Engineer: The target is the DUF960 domain-containing protein from Lactobacillaceae.

Target sequence: MFQATDKRFATIAVASQLPDALIDALWLIIDHDLQGVFPLKNLLQFSIAANDQNNVQISFDSETTGDQIAIDTQAAYHTSYPETVLAYDDGHSQTILLPSDVDQD

Starting minibinder: QHPPPSSKIYIIIGGFLSSKPLEEYSNEELKELIKYYQENIELVKKNPKIPKELRKKYLSAYEKNIDDTKTLLKKRKELLKKELKKNR

In silico complex, binder last:
Amino acid sequence: MFQATDKRFATIAVASQLPDALIDALWLIIDHDLQGVFPLKNLLQFSIAANDQNNVQISFDSETTGDQIAIDTQAAYHTSYPETVLAYDDGHSQTILLPSDVDQD
Amino acid sequence: QHPPPSSKIYIIIGGFLSSKPLEEYSNEELKELIKYYQENIELVKKNPKIPKELRKKYLSAYEKNIDDTKTLLKKRKELLKKELKKNR
Repeated sequence: MFQATDKRFATIAVASQLPDALIDALWLIIDHDLQGVFPLKNLLQFSIAANDQNNVQISFDSETTGDQIAIDTQAAYHTSYPETVLAYDDGHSQTILLPSDVDQD
Repeated sequence: QHPPPSSKIYIIIGGFLSSKPLEEYSNEELKELIKYYQENIELVKKNPKIPKELRKKYLSAYEKNIDDTKTLLKKRKELLKKELKKNR
């Protein structure tokens, strides 16, 4: 799942709460830092938090292995950023979305 | 099983605005991608919080990705050499 494609989207909720650079960083992480390291299923979960330098840290939770990876970026952290971001691959297209986009807690 | 591993990887925002299939990168972008992997290899080696087995997986994956990228650059160079010989 999550093979590189030009059919990649973000929901309105994601686009309104995350800058394009962080959306792009999620895709870069999937393609270059997760592929080949973890078996990637249809749904990926990421966490967004501040690191010690108050830059964005993106964490990935691998449900298949139980590992959690933290990746530091150079992007400044803002408290308006969502704490949880999901990526979903339905076999035709791939979407970055928020938990609120699936009408669940 | 264990405390979550932590890796510190600097993502250069602006160097790669979007991710795409390897064959779609220019030669200069492929060189920047190799640099990205090499920097991440060093970060993974220096991070004491990464479990040993996960560290091995990351180093193996980044090294393979570097090799694949270099192979593509070499293939493109050999094709150019062939085209230059034909045009003499």

Analyst: All structures and binding outcomes here are computed predictions, not measurements.

Engineer: Evaluate the binder mutations K to E at position 8, in strand 1, and L to F at position 33, in helix 1.

Analyst: Predicted affinity decreases. Neither the start nor the mutant docks convincingly, so no contacts explain why.

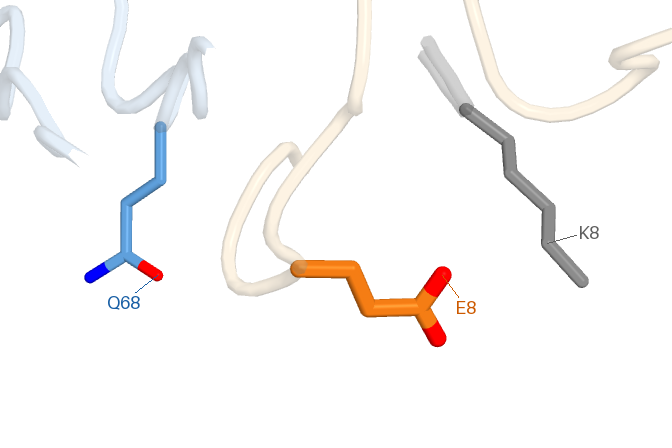
K to E at position 8 near target Q68, with the old binder overlaid on the new pose (old side chain gray, new orange, target blue). Only one of the repeated predictions is pictured each time, with dashes for its possible hydrogen bonds; a bond that most other predictions lack is treated as absent in the text.

Engineer: Do L to V at loop position 17 and K to E at position 57, in helix 2, leave affinity intact?

Analyst: No, predicted affinity drops. The placement is still too uncertain to interpret, and the start remains the working design.

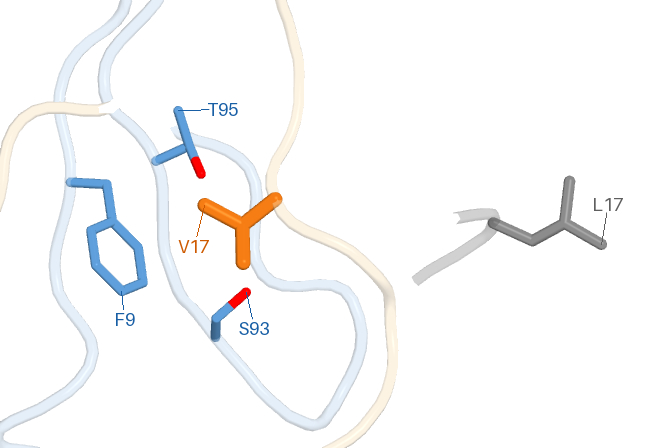
L to V at position 17 near target F9, S93 and T95, with the old binder overlaid on the new pose.

Engineer: Tell me whether I to L at strand position 11, P to Y at loop position 51 and Y to F at helix position 58 affect binding.

Analyst: They seem to: predicted binding improves, and a definite pose emerges. L11 packs against target I69 and I71 and pairs its backbone with target A70 and D72, as neighboring strands do. Y51 hydrogen-bonds to target D67, while F58 meets the target's hydrophobic V37, F38 and I69. None can be credited alone, and all three enter the working design.

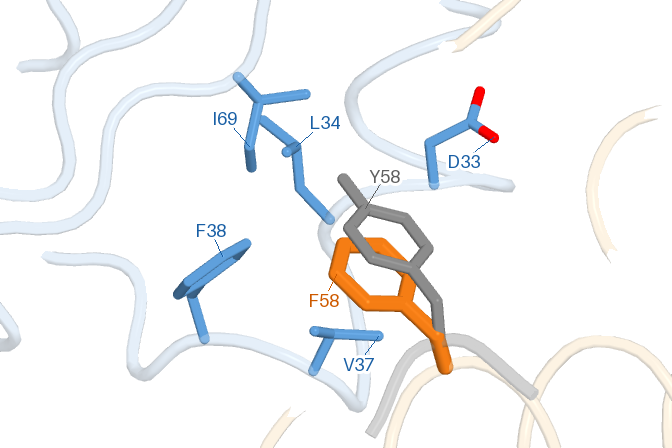
Y to F at position 58, with target D33, L34, V37, F38 and I69.

Engineer: After F to L at loop position 16 and F to D at position 58, does binding go down?

Analyst: Yes, it is predicted to fall sharply, and the pose becomes unreliable. F16 had rested on target A21, T73, Q74 and A75. Shrinking it may hurt, as may putting a charge against the hydrophobic patch F58 covered.

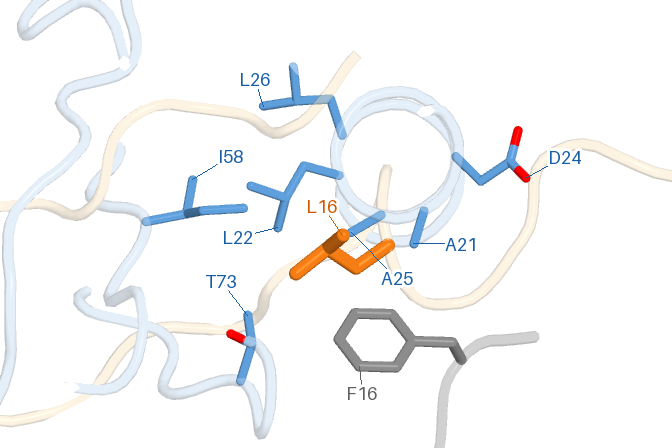
F to L at position 16, overlaid on the earlier pose near target A21, A25 and T73.

Engineer: With G to P at loop position 14 and E to V at position 39, in helix 1, is the binder stronger or weaker?

Analyst: Stronger, by prediction, so both are kept. Neither original residue had a steady contact; now P14 grazes target Q74 and V39 still has none. Binder L17 gains target L28, while F16 loses target T73. Proline may stiffen the loop, though its effect isn't isolated.

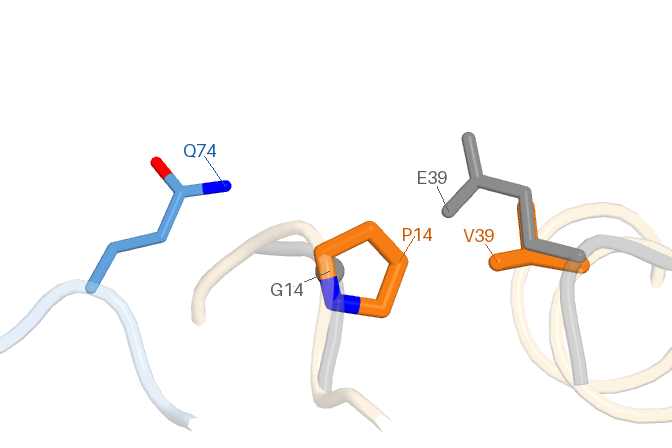
G to P at position 14 and E to V at position 39, with target Q74.

Engineer: Is I to V at position 9, in strand 1, a downgrade?

Analyst: No, a large predicted upgrade, and it joins the working design. Both residues pack on target I69 and form backbone hydrogen bonds with target Q68 and A70, so the contacts don't explain the gain. The smaller side chain may simply fit better.

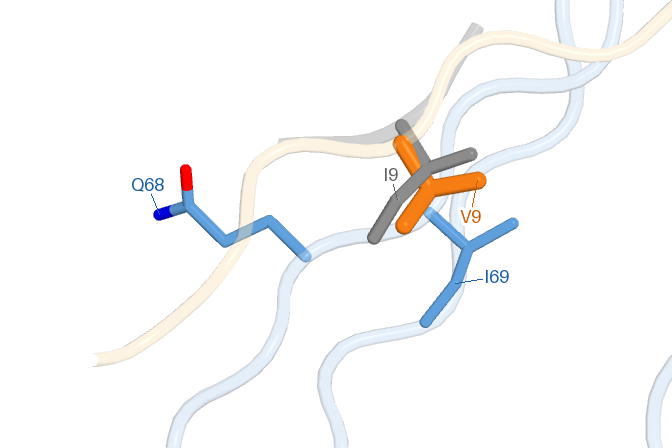
I to V at position 9, with target Q68 and I69.

Engineer: Evaluate S to R at position 6 and I to Y at position 13, both in loops.

Analyst: Predicted affinity decreases, despite a new salt bridge from R6 to target D67. Y13 keeps target A25 and L28 but loses the packing I13 had on target I29 and I71, perhaps because the ring fits poorly. Binder S18 and S19 also lose hydrogen bonds.

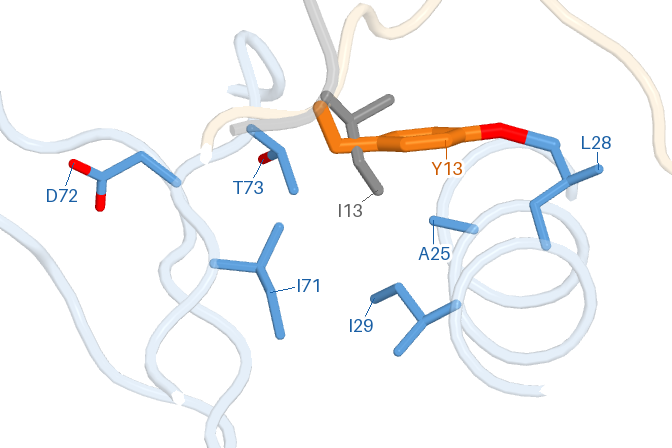
I to Y at position 13, with target A25, L28, I29 and I71.

Engineer: Do S to I at loop position 19 and L to Y at position 33 leave affinity intact?

Analyst: No, predicted affinity drops steeply. I19 cannot make serine's hydrogen bonds to target D31 and H32, and its packing shifts from target W27 and L28 to D24 and W27. Y33 keeps target H32 and adds L28. Two bulkier residues may crowd this target helix.

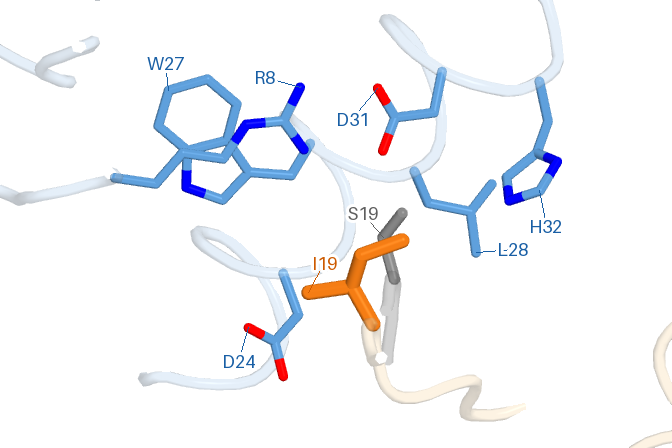
S to I at position 19, with target D24, W27, L28, D31 and H32.

Engineer: Tell me whether L to I at position 11 and Y to F at position 37, in helix 1, affect binding.

Analyst: They seem to: modelled binding weakens. I11 keeps leucine's contacts. F37 still packs on target H32 but lacks the hydroxyl that hydrogen-bonded to it, and binder S18 and S19 lose their side-chain hydrogen bonds. The missing hydroxyl or isoleucine's different shape could be responsible.

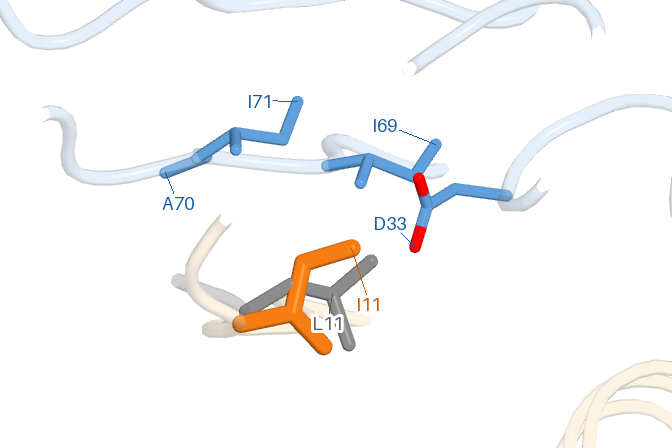
L to I at position 11, with target D33, I69, A70 and I71.

Engineer: After S to K at loop position 18 and S to A at position 19, does binding go down?

Analyst: No, it is predicted to rise, and both are carried forward. K18 packs on target D24, where serine made a hydrogen bond. A19 gives up the bonds to target D31 and H32, keeps W27 and L28, and bonds to D24 through its backbone. So the serine bonds look dispensable, and the earlier loss with I19 and Y33 more likely reflects bulk.

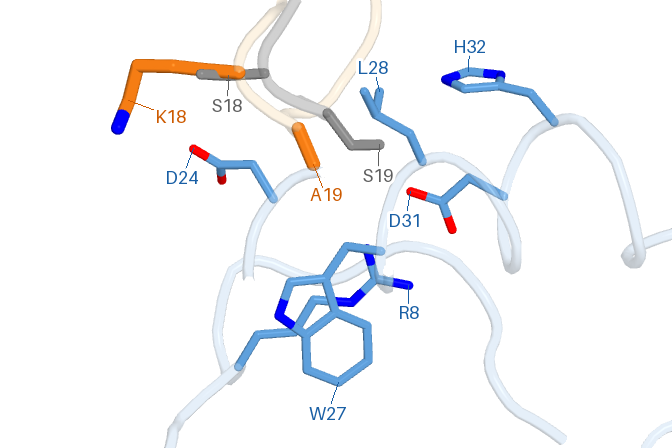
S to K at position 18 and S to A at position 19, with target D24, W27, L28, D31 and H32.

Engineer: Would V to T at position 9 make a stronger or weaker binder?

Analyst: Much weaker, as modelled. Threonine keeps the backbone bond to target A70 but loses the one to Q68 and the packing on I69. Binder S6 and S7 lose contacts too. Threonine is shaped like valine, so its polarity is the likely problem.

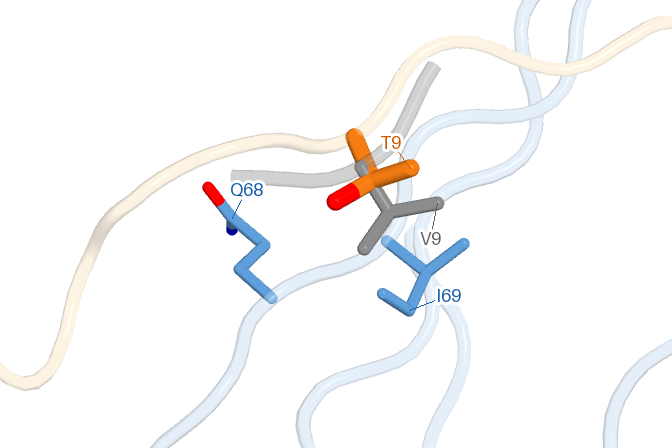
V to T at position 9, with target Q68 and I69.

Engineer: Should S to P at position 6 be considered a downgrade?

Analyst: No, essentially a lateral move in the predictions. Proline still touches target G66 but gives up serine's hydrogen bonds to the backbone of target T65 and G66, suggesting these add little. The working design keeps S6.

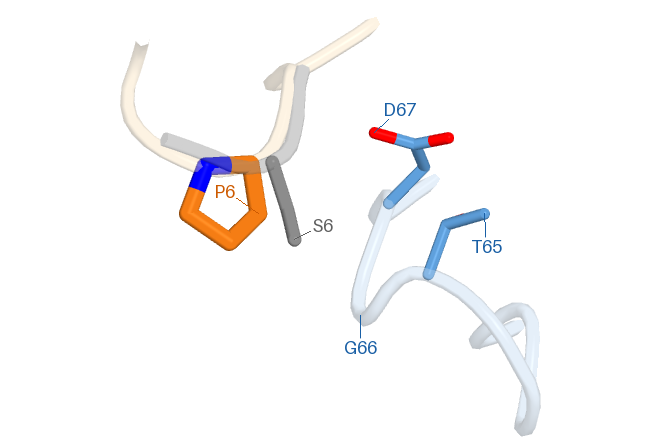
S to P at position 6, with target T65, G66 and D67.

Engineer: Evaluate L to E at position 11, Y to N at position 36 in helix 1, and Y to H at position 62 in helix 2.

Analyst: Predicted affinity decreases greatly, leaving no dependable pose. All three original residues contacted target D33, the tyrosines through hydrogen bonds. Shorter replacements may not reach it, and E11 would put a negative charge beside that aspartate and the target's isoleucines.

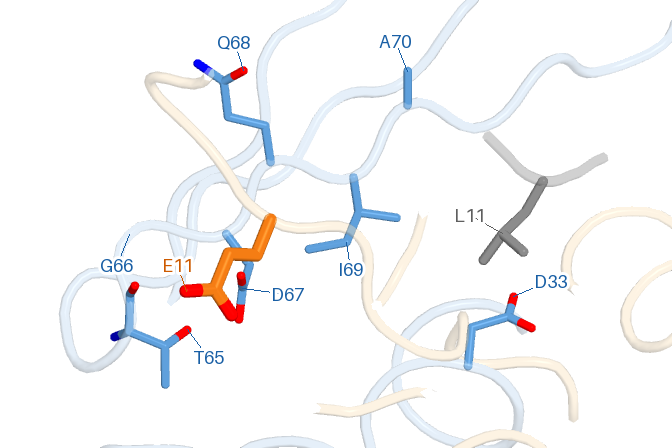
L to E at position 11, overlaid on the earlier pose near target D33, I69 and A70.

Engineer: Does L to M at position 11 leave affinity intact?

Analyst: No, predicted affinity drops heavily. Methionine keeps target D33, I71 and D72 but loses the packing on I69 and the backbone bond to A70. Being hydrophobic apparently isn't enough; leucine's shape may help seat the strand.

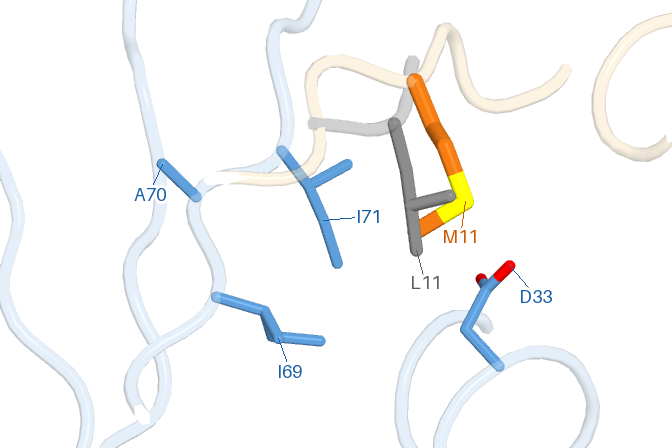
L to M at position 11, with target D33, I69, A70 and I71.

Engineer: Tell me whether L to K at position 11, K to E at position 18 and A to V at position 19 affect binding.

Analyst: They seem to: predicted binding weakens severely, with no clear docking. K11 would bring charge to a hydrophobic contact, E18 could repel target D24, and V19 adds bulk where alanine met target W27 and L28. Their effects can't be separated.

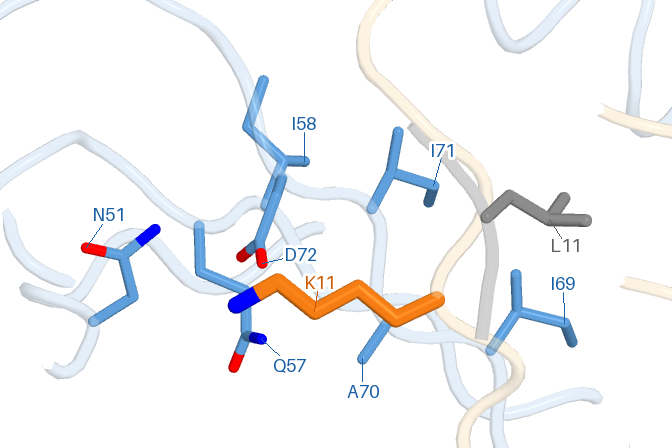
L to K at position 11, overlaid on the earlier pose near target I69, A70, I71 and D72.

Engineer: After F to V at position 16 and Y to L at position 36, does binding go down?

Analyst: Yes, far down in the predictions. Neither replacement holds a steady contact. F16 had covered target A21, Q74 and A75, while Y36 lay against target L28, H32 and D33 and hydrogen-bonded to D33. The smaller side chains probably can't span those surfaces.

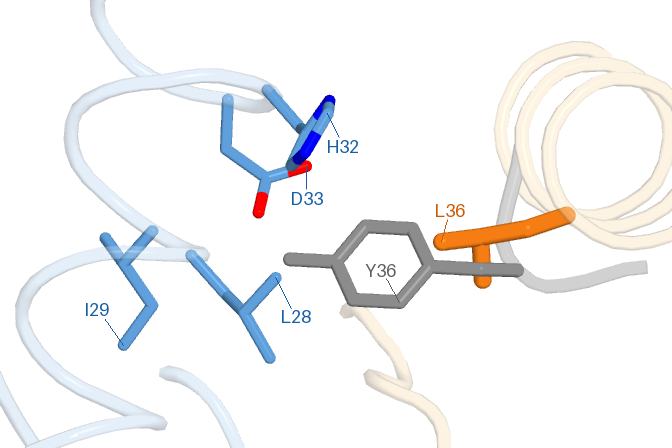
Y to L at position 36, with target L28, I29, H32 and D33.

Engineer: Which design is best overall?

Analyst: The working design with V9, L11, P14, K18, A19, V39, Y51 and F58. It has a confident modelled interface and is predicted to bind far better than the start.

Final sequence: QHPPPSSKVYLIIPGFLKAKPLEEYSNEELKELIKYYQVNIELVKKNPKIYKELRKKFLSAYEKNIDDTKTLLKKRKELLKKELKKNR

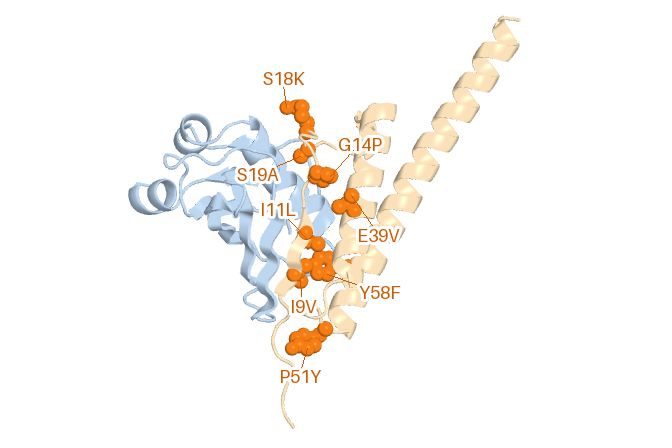
The final complex, with the target pale blue, the binder pale orange and side chains changed from the start as orange spheres.

Engineer: What does this target want from a binder?

Analyst: The predictions favor a strand paired with target residues 68 to 72, carrying a small hydrophobic valine at binder position 9 and leucine at 11. Single mutations support these two most directly, while position 6 tolerates proline.

On less direct evidence, they favor binder I13 against target A25, I29 and I71, a small residue at 19, and aromatic F16 and F58 on largely hydrophobic surfaces. Binder Y36, Y37 and Y62 supply hydrogen bonds to target H32 and D33. The predictions argue against threonine at 9, methionine or charge at 11, extra bulk at 13 or 19, and trimming those aromatic side chains.